The starting design was an antibody Fv modelled against an HMA domain-containing protein from Bacteroidota, with its heavy chain (HC) and light chain (LC) resting mostly on the target's loops.

Target sequence: MNTVFTIEPGVEVLVFRTNIRFKKDLRQVSAALDNTPGIRRWNVDREDTDKVLRIESTRLQPADIIQLITAAGFHCEELPE

Starting design: VH: QVQLQESGPGLVKPSETLSLTCTVSGFINPWDQLHWVRQAPGKGLEWLGVIRYDGSTHYNTPFTSRLTISVDTSKNQFSLKLSSVTAADTAVYYCARDDSTTEFHWGQGTLVTVSS VL: EIVLTQSPDFQSVTPKEKVTITCRASQSVGKSLHWYQQKPDQSPKLLIKHASTLESGIPSRFSGSGSGTDFTLTINSLEAEDAATYYCQQIYSYPLTFGQGTKLEIK

Folding the sequences together gives this model.
């Protein structure tokens, strides 16, 4: 069956430059992100030069994501406009 | 308008399993987060755990070995099972629904007394 | 685990006065904090969401402020029906936690 629309309402996409590079890094980041109710889905494009972290979230600001990622031991900054 | 209603036995014997069901009016959305919270008589609110739409669960630390939360979307229900209960588990139990646009919607609560 | 500490635990208040209740988090929760009112034998009722957003249907005498670790609930002109217990709740990280509650009574 094909779903025409599955996007969760109220979700915002936030994107960041990071240094999340290795598979073991993903495990550390996963522990922080999966424990955060406002983060609905996330992924890291480790092949991208910027190691782009994409966050689908509700009720969170970019600063909250930066705090979570830096507390996990990684660099994290909003991508330039 | 969403309503939640808890149901289950009001009295449970020590060492047995407390089992409650929450019925959601309407339907359970794929993005819902479904919670159980309890309040012992005269005490504050205690979060027990959540089941997320992908089936994943998070339980409060004291309950990780005793608590199971599950969902049956065909019946618009989710359930709590708390094993090996003692008098300390006597409380009003609330179910709650958190969707992405409206915060916690609470059920009316049901008192469960653990007594021999 | 994020501990939320409310102050005061208990307050007896004269109608029409301003009431301030505080909630301090043991670590930053951003704006991911809610305020609830609970009357005896009732479920909690959401008053303020995301630190400062008034829930639909809640009287404008209620307001919330703060972010990070320090949050305030204000009732600008207390009404008799505002006698209740008030809780803050953080929704920033699991486990979700509540403050210990603040009971307001009318003098």

All structures were predicted and all binding outcomes computed from them, with nothing measured. Numbering is sequential along each chain, and residues without an HC or LC label belong to the target.

At the start, HC Trp31, HC Ser100 and HC Thr101 covered the target's Glu8–Pro9 stretch. HC Gln33, HC Arg52 and HC His58 hydrogen-bonded to the backbone of Pro37, Ile39 and Asp34, respectively. Arg59 formed a salt bridge with HC Asp98 and lay against LC His50 and LC Ile91. LC Tyr92 rested on Leu60, Asp64 and Leu68, and LC Tyr94 on Asn35 and Pro37. Each mutant was built on and compared with the reference, the best design up to that point.

The predicted affinity of the HC p.Gln33Tyr mutant, set against the reference, came out far behind. The glutamine had hydrogen-bonded to the backbone of Pro37, and with tyrosine the complex could not be placed reliably. A rigid ring probably could not reproduce that bond.

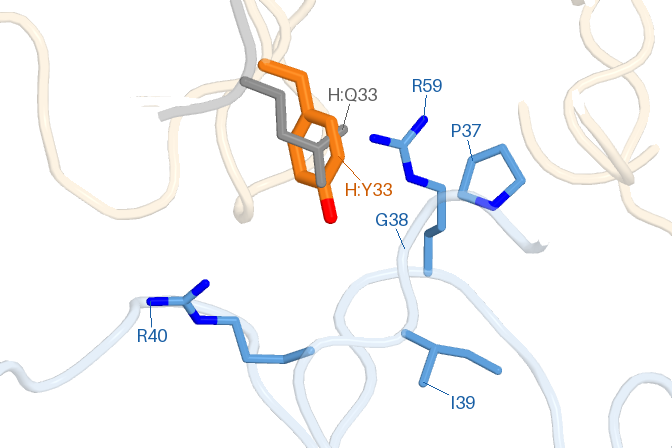
HC p.Gln33Tyr near Pro37, Ile39 and Arg40, with the old side chain gray, the new one orange and target residues blue. In every panel, a dashed line is a polar contact in that particular model; the text counts only contacts that most of the models share.

Within the binder, HC p.Ser100Asn sharply decreased predicted affinity. The serine had lain against Glu8 and hydrogen-bonded to the backbone of Pro9. The mutant had no dependable binding geometry, suggesting that even a slightly larger polar group fitted poorly here.

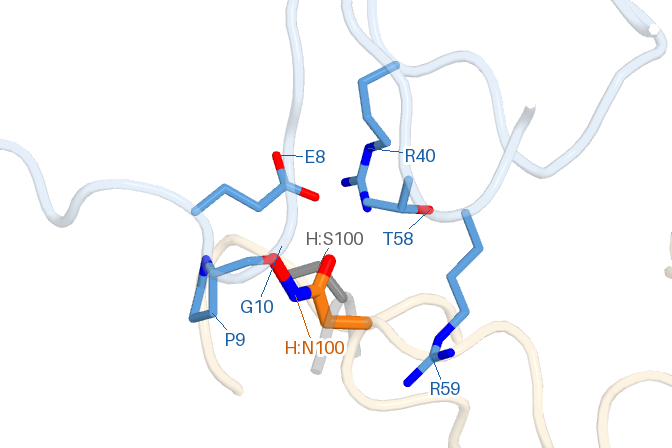
HC p.Ser100Asn beside target Glu8, Pro9 and Arg59.

Our model suggested that LC p.Gly30Glu severely hindered recognition of the target. The glycine had only grazed Asp64, and the mutant's placement was uncertain. Repulsion from Asp64 or the loss of glycine's backbone freedom could have been responsible.

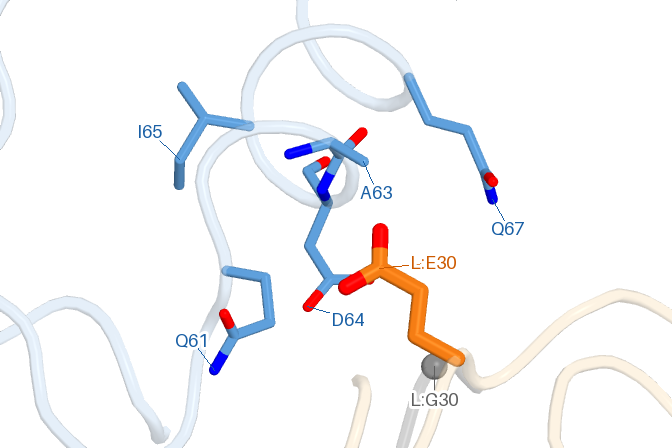
LC p.Gly30Glu, overlaid on the earlier design's pose, near target Gln61, Asp64 and Gln67.

For HC p.Asp99His, the computed verdict was roughly neutral, and the reference was kept. A backbone hydrogen bond to Arg59 gave way to faint contact with Glu8 and Pro9. HC Asp98 gained a salt bridge with Arg40 and HC Thr102 met Pro37, while HC Gln33 lost its bond to Pro37, HC Thr101 left Pro9 and LC Tyr92 left Leu60. These shifts may have cancelled out.

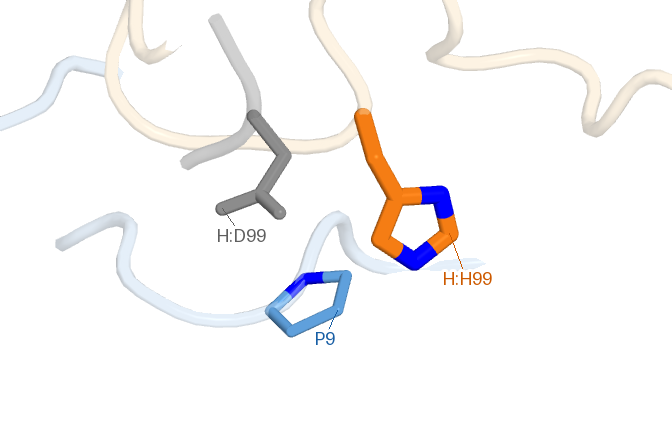
HC p.Asp99His beside target Pro9.

With HC p.Pro30Glu and LC p.His50Ser, the binder was predicted to bind more tightly, and this mutant became the reference. The proline had made no lasting contact, whereas the glutamate paired with positively charged Arg41. The smaller serine kept little of the histidine's contact with Arg59. HC Trp31 moved from Pro9 onto Val11 and Arg40, HC Gln33 also met Arg40, and LC Tyr92 left Leu60 and Asp64. The salt bridge was a plausible contributor, but neither substitution was tested alone.

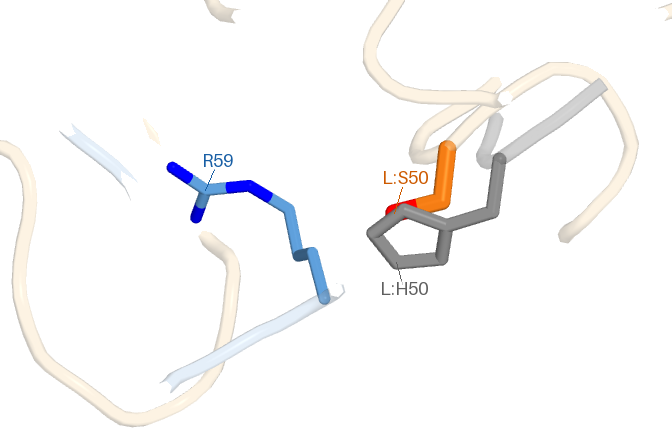
LC p.His50Ser beside target Arg59.

The modelled affinity of the mutant combining HC p.Trp31Ser and LC p.Tyr94His came out behind the reference. The serine kept the tryptophan's contacts with Arg40 and hydrogen-bonded to Glu8, but gave up packing against Glu8 and Val11 and a hydrogen bond to Glu56. The histidine preserved the tyrosine's contacts with Asn35 and Pro37. This pointed to the loss of the broad indole ring, though the effects were not separated.

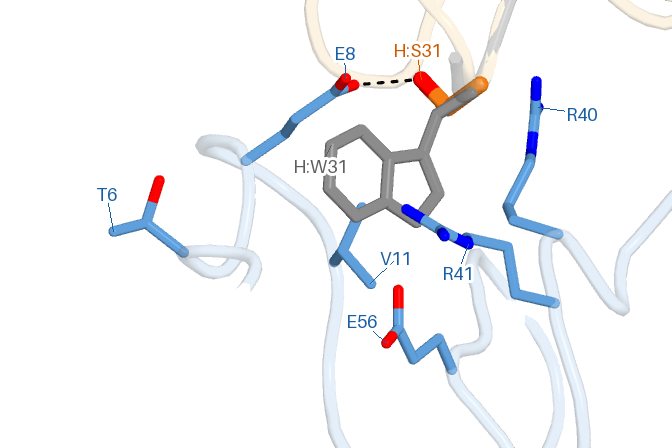
HC p.Trp31Ser among target Glu8, Val11, Arg40 and Glu56.

The LC p.Tyr92Asn substitution greatly decreased the binder's predicted affinity. Both side chains only brushed Asn35, Thr36 and Pro37, and elsewhere HC Trp31 lost its packing against Arg40. These small contact changes did not explain so large a drop.

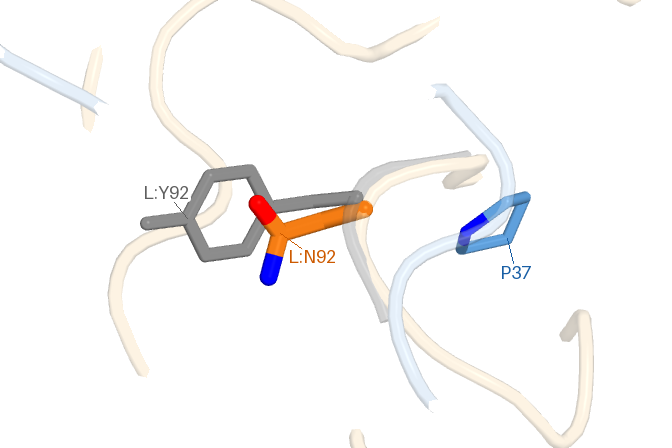
LC p.Tyr92Asn beside target Pro37.

Our model suggested that HC p.Asp98Glu with HC p.Asp99Asn strongly hindered recognition. HC Asp98 had formed salt bridges with Arg40 and Arg59, while HC Asp99 had scarcely reached Arg40. No trustworthy complex emerged. The longer glutamate may have misplaced the bridging charge, although the accompanying substitution could also have mattered.

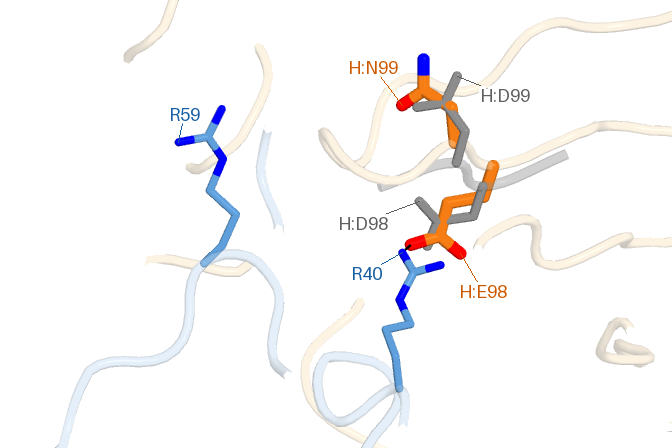
HC p.Asp98Glu and HC p.Asp99Asn with target Arg40 and Arg59.

For HC p.Glu30Arg with LC p.Tyr94Asp, the computed verdict was a large loss. The glutamate had paired with Arg41, and the tyrosine had covered Asn35 and Pro37 while its backbone bonded to Asn35. The mutant could not be positioned with confidence. A positive charge facing Arg41 and the removal of a packing ring were both plausible causes.

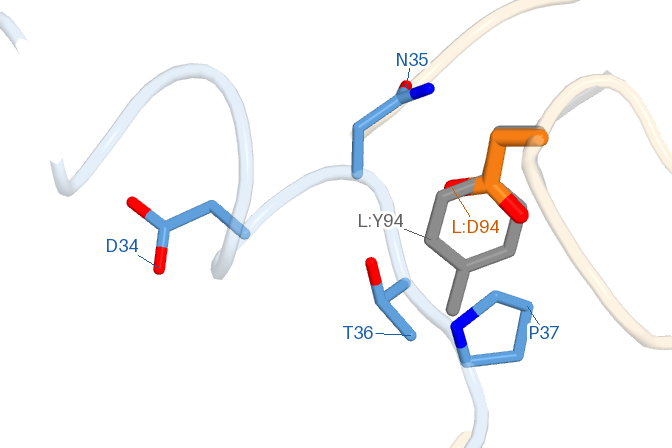
LC p.Tyr94Asp, overlaid on the earlier design's pose, near target Asp34, Asn35 and Pro37.

With LC p.Tyr92Phe, the binder appeared in the model to bind more tightly, and the substitution was carried forward. The tyrosine had skimmed Asn35 through Pro37, whereas phenylalanine settled against Leu60 and Asp64. Dropping the hydroxyl while keeping the ring, which asparagine lacked, probably suited this partly nonpolar patch. Elsewhere, HC Trp31 traded packing on Val11 and Arg40 for Pro9, HC Gln33 hydrogen-bonded to Arg40, HC Ser100 met Thr58, and HC Glu30 lost its salt bridge.

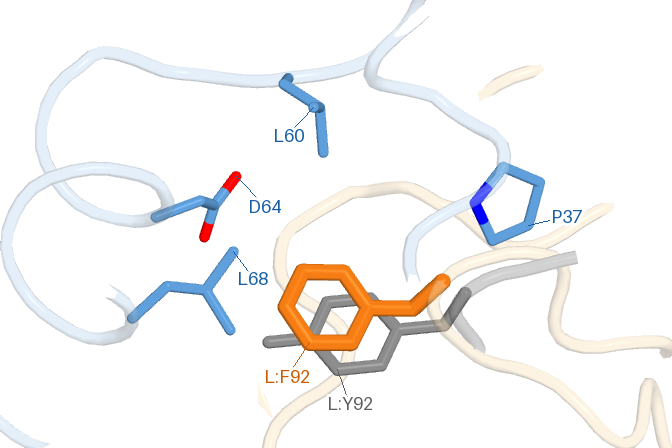
LC p.Tyr92Phe among target Pro37, Leu60, Asp64 and Leu68.

Set against this new reference, the predicted affinity of LC p.Ser93Asn came out behind. Serine had made only glancing contact with Asn35 and Pro37, and asparagine added an equally light touch on Thr36. The contacts offered no clear reason for the decline.

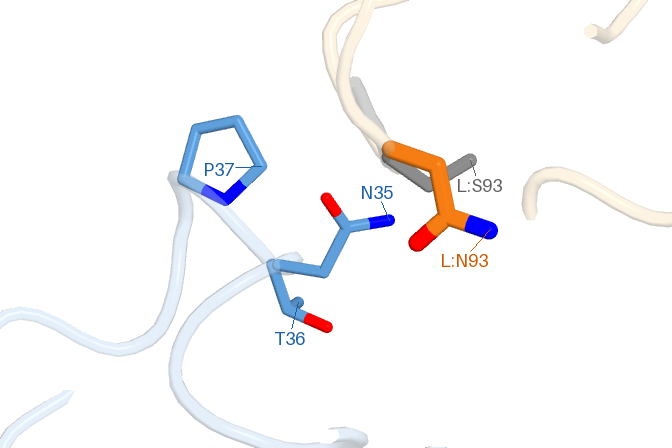
LC p.Ser93Asn beside target Asn35, Thr36 and Pro37.

Within the binder, HC p.Glu103Pro increased computed affinity and entered the reference. The glutamate had no consistent partner on the target, but proline lay against Arg59, and its ring may also have steadied the loop. HC Glu30 regained its salt bridge with Arg41, and HC Trp31 shifted from Pro9 to Ile7 and Val11. Hydrogen bonds from HC Gln33 to Arg40 and from HC Ser100 to Glu8 were lost.

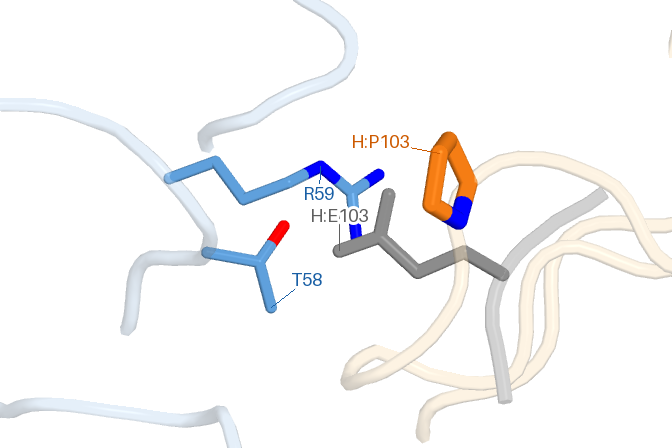
HC p.Glu103Pro beside target Thr58 and Arg59.

Our model suggested that HC p.Arg52Asp had little effect on recognition, and it was not kept. The arginine had hydrogen-bonded to the backbone of Ile39 and Arg40. Aspartate made no stable contact, and LC Ile91 slipped off Pro37. The arginine's bonds therefore seemed to bring little net benefit.

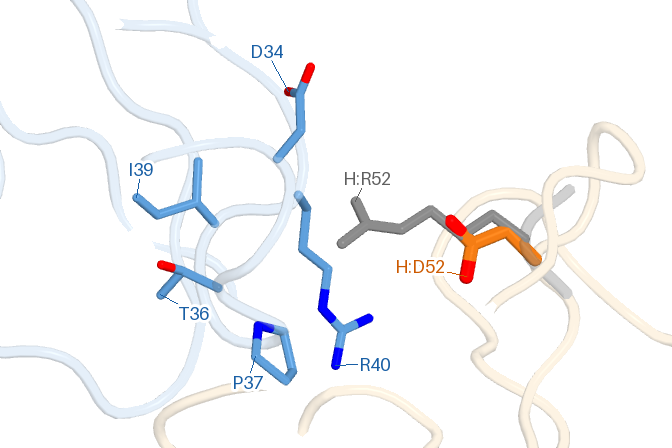
HC p.Arg52Asp near target Pro37, Ile39 and Arg40.

For HC p.Gln33Tyr with HC p.Ser100Phe, the predicted verdict was a heavy loss. The glutamine had bonded to the Pro37 backbone and leaned on Arg40, while the serine had bonded to the Pro9 backbone and, through its own backbone, to Arg59. The mutant found no reliable orientation. Crowding at either site would fit the earlier single substitutions there.

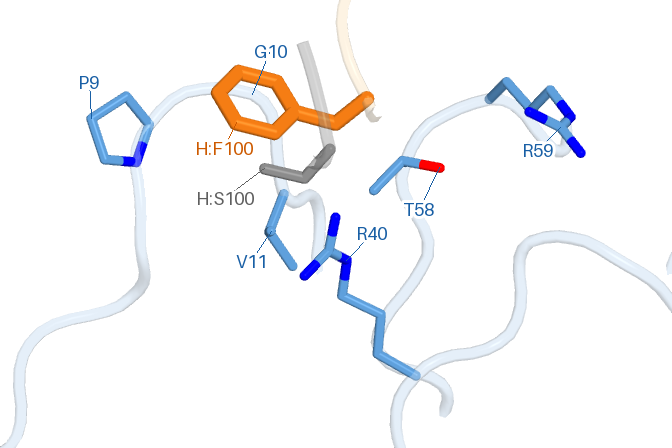
HC p.Ser100Phe among target Pro9, Val11, Thr58 and Arg59.

With HC p.Gln33Phe, the binder was predicted to bind far less tightly. Phenylalanine still rested on Arg40 but could not hydrogen-bond to Pro37, and HC Trp31 lost its packing against Ile7, Val11 and Arg40. As with tyrosine, a bulky ring seemed a poor replacement for the flexible amide.

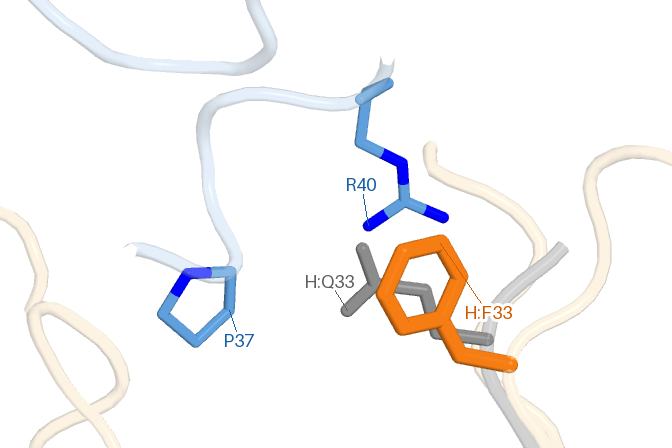
HC p.Gln33Phe beside target Pro37 and Arg40.

The best design overall carried HC p.Pro30Glu, HC p.Glu103Pro, LC p.His50Ser and LC p.Tyr92Phe. Its predicted binding ranked far above that of the start, and its interface was modelled with confidence.

Final design: VH: QVQLQESGPGLVKPSETLSLTCTVSGFINEWDQLHWVRQAPGKGLEWLGVIRYDGSTHYNTPFTSRLTISVDTSKNQFSLKLSSVTAADTAVYYCARDDSTTPFHWGQGTLVTVSS VL: EIVLTQSPDFQSVTPKEKVTITCRASQSVGKSLHWYQQKPDQSPKLLIKSASTLESGIPSRFSGSGSGTDFTLTINSLEAEDAATYYCQQIFSYPLTFGQGTKLEIK

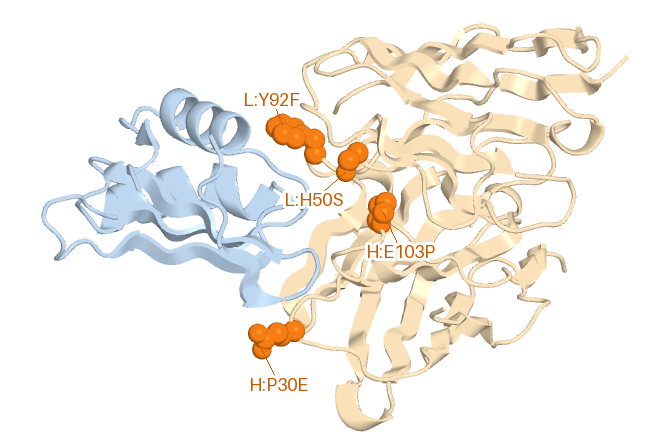
The whole final complex, with the target pale blue, the binder pale orange and side chains that differ from the start as orange spheres.

Taken together, the predictions favored a binder that met the target's arginines with acidic side chains: HC Asp98 for Arg40 and Arg59, and HC Glu30 for Arg41. The broad ring of HC Trp31 covered Ile7, Glu8, Val11 and their neighbors, while LC Tyr94 held Asn35 and Pro37. Support for these positions came from contacts and paired substitutions only. Single substitutions favored a nonpolar aromatic ring at LC 92 against Leu60 and Asp64, proline at HC 103 against Arg59, and the polar HC Gln33 and small HC Ser100 for bonding to the target's loop backbone.

The predictions disfavored aromatic rings at HC 33, larger side chains at HC 100, glutamate in place of LC Gly30, and asparagine at LC 92 or LC 93. HC 52 and HC 99 each tolerated a very different side chain and appeared to leave the most room for variation.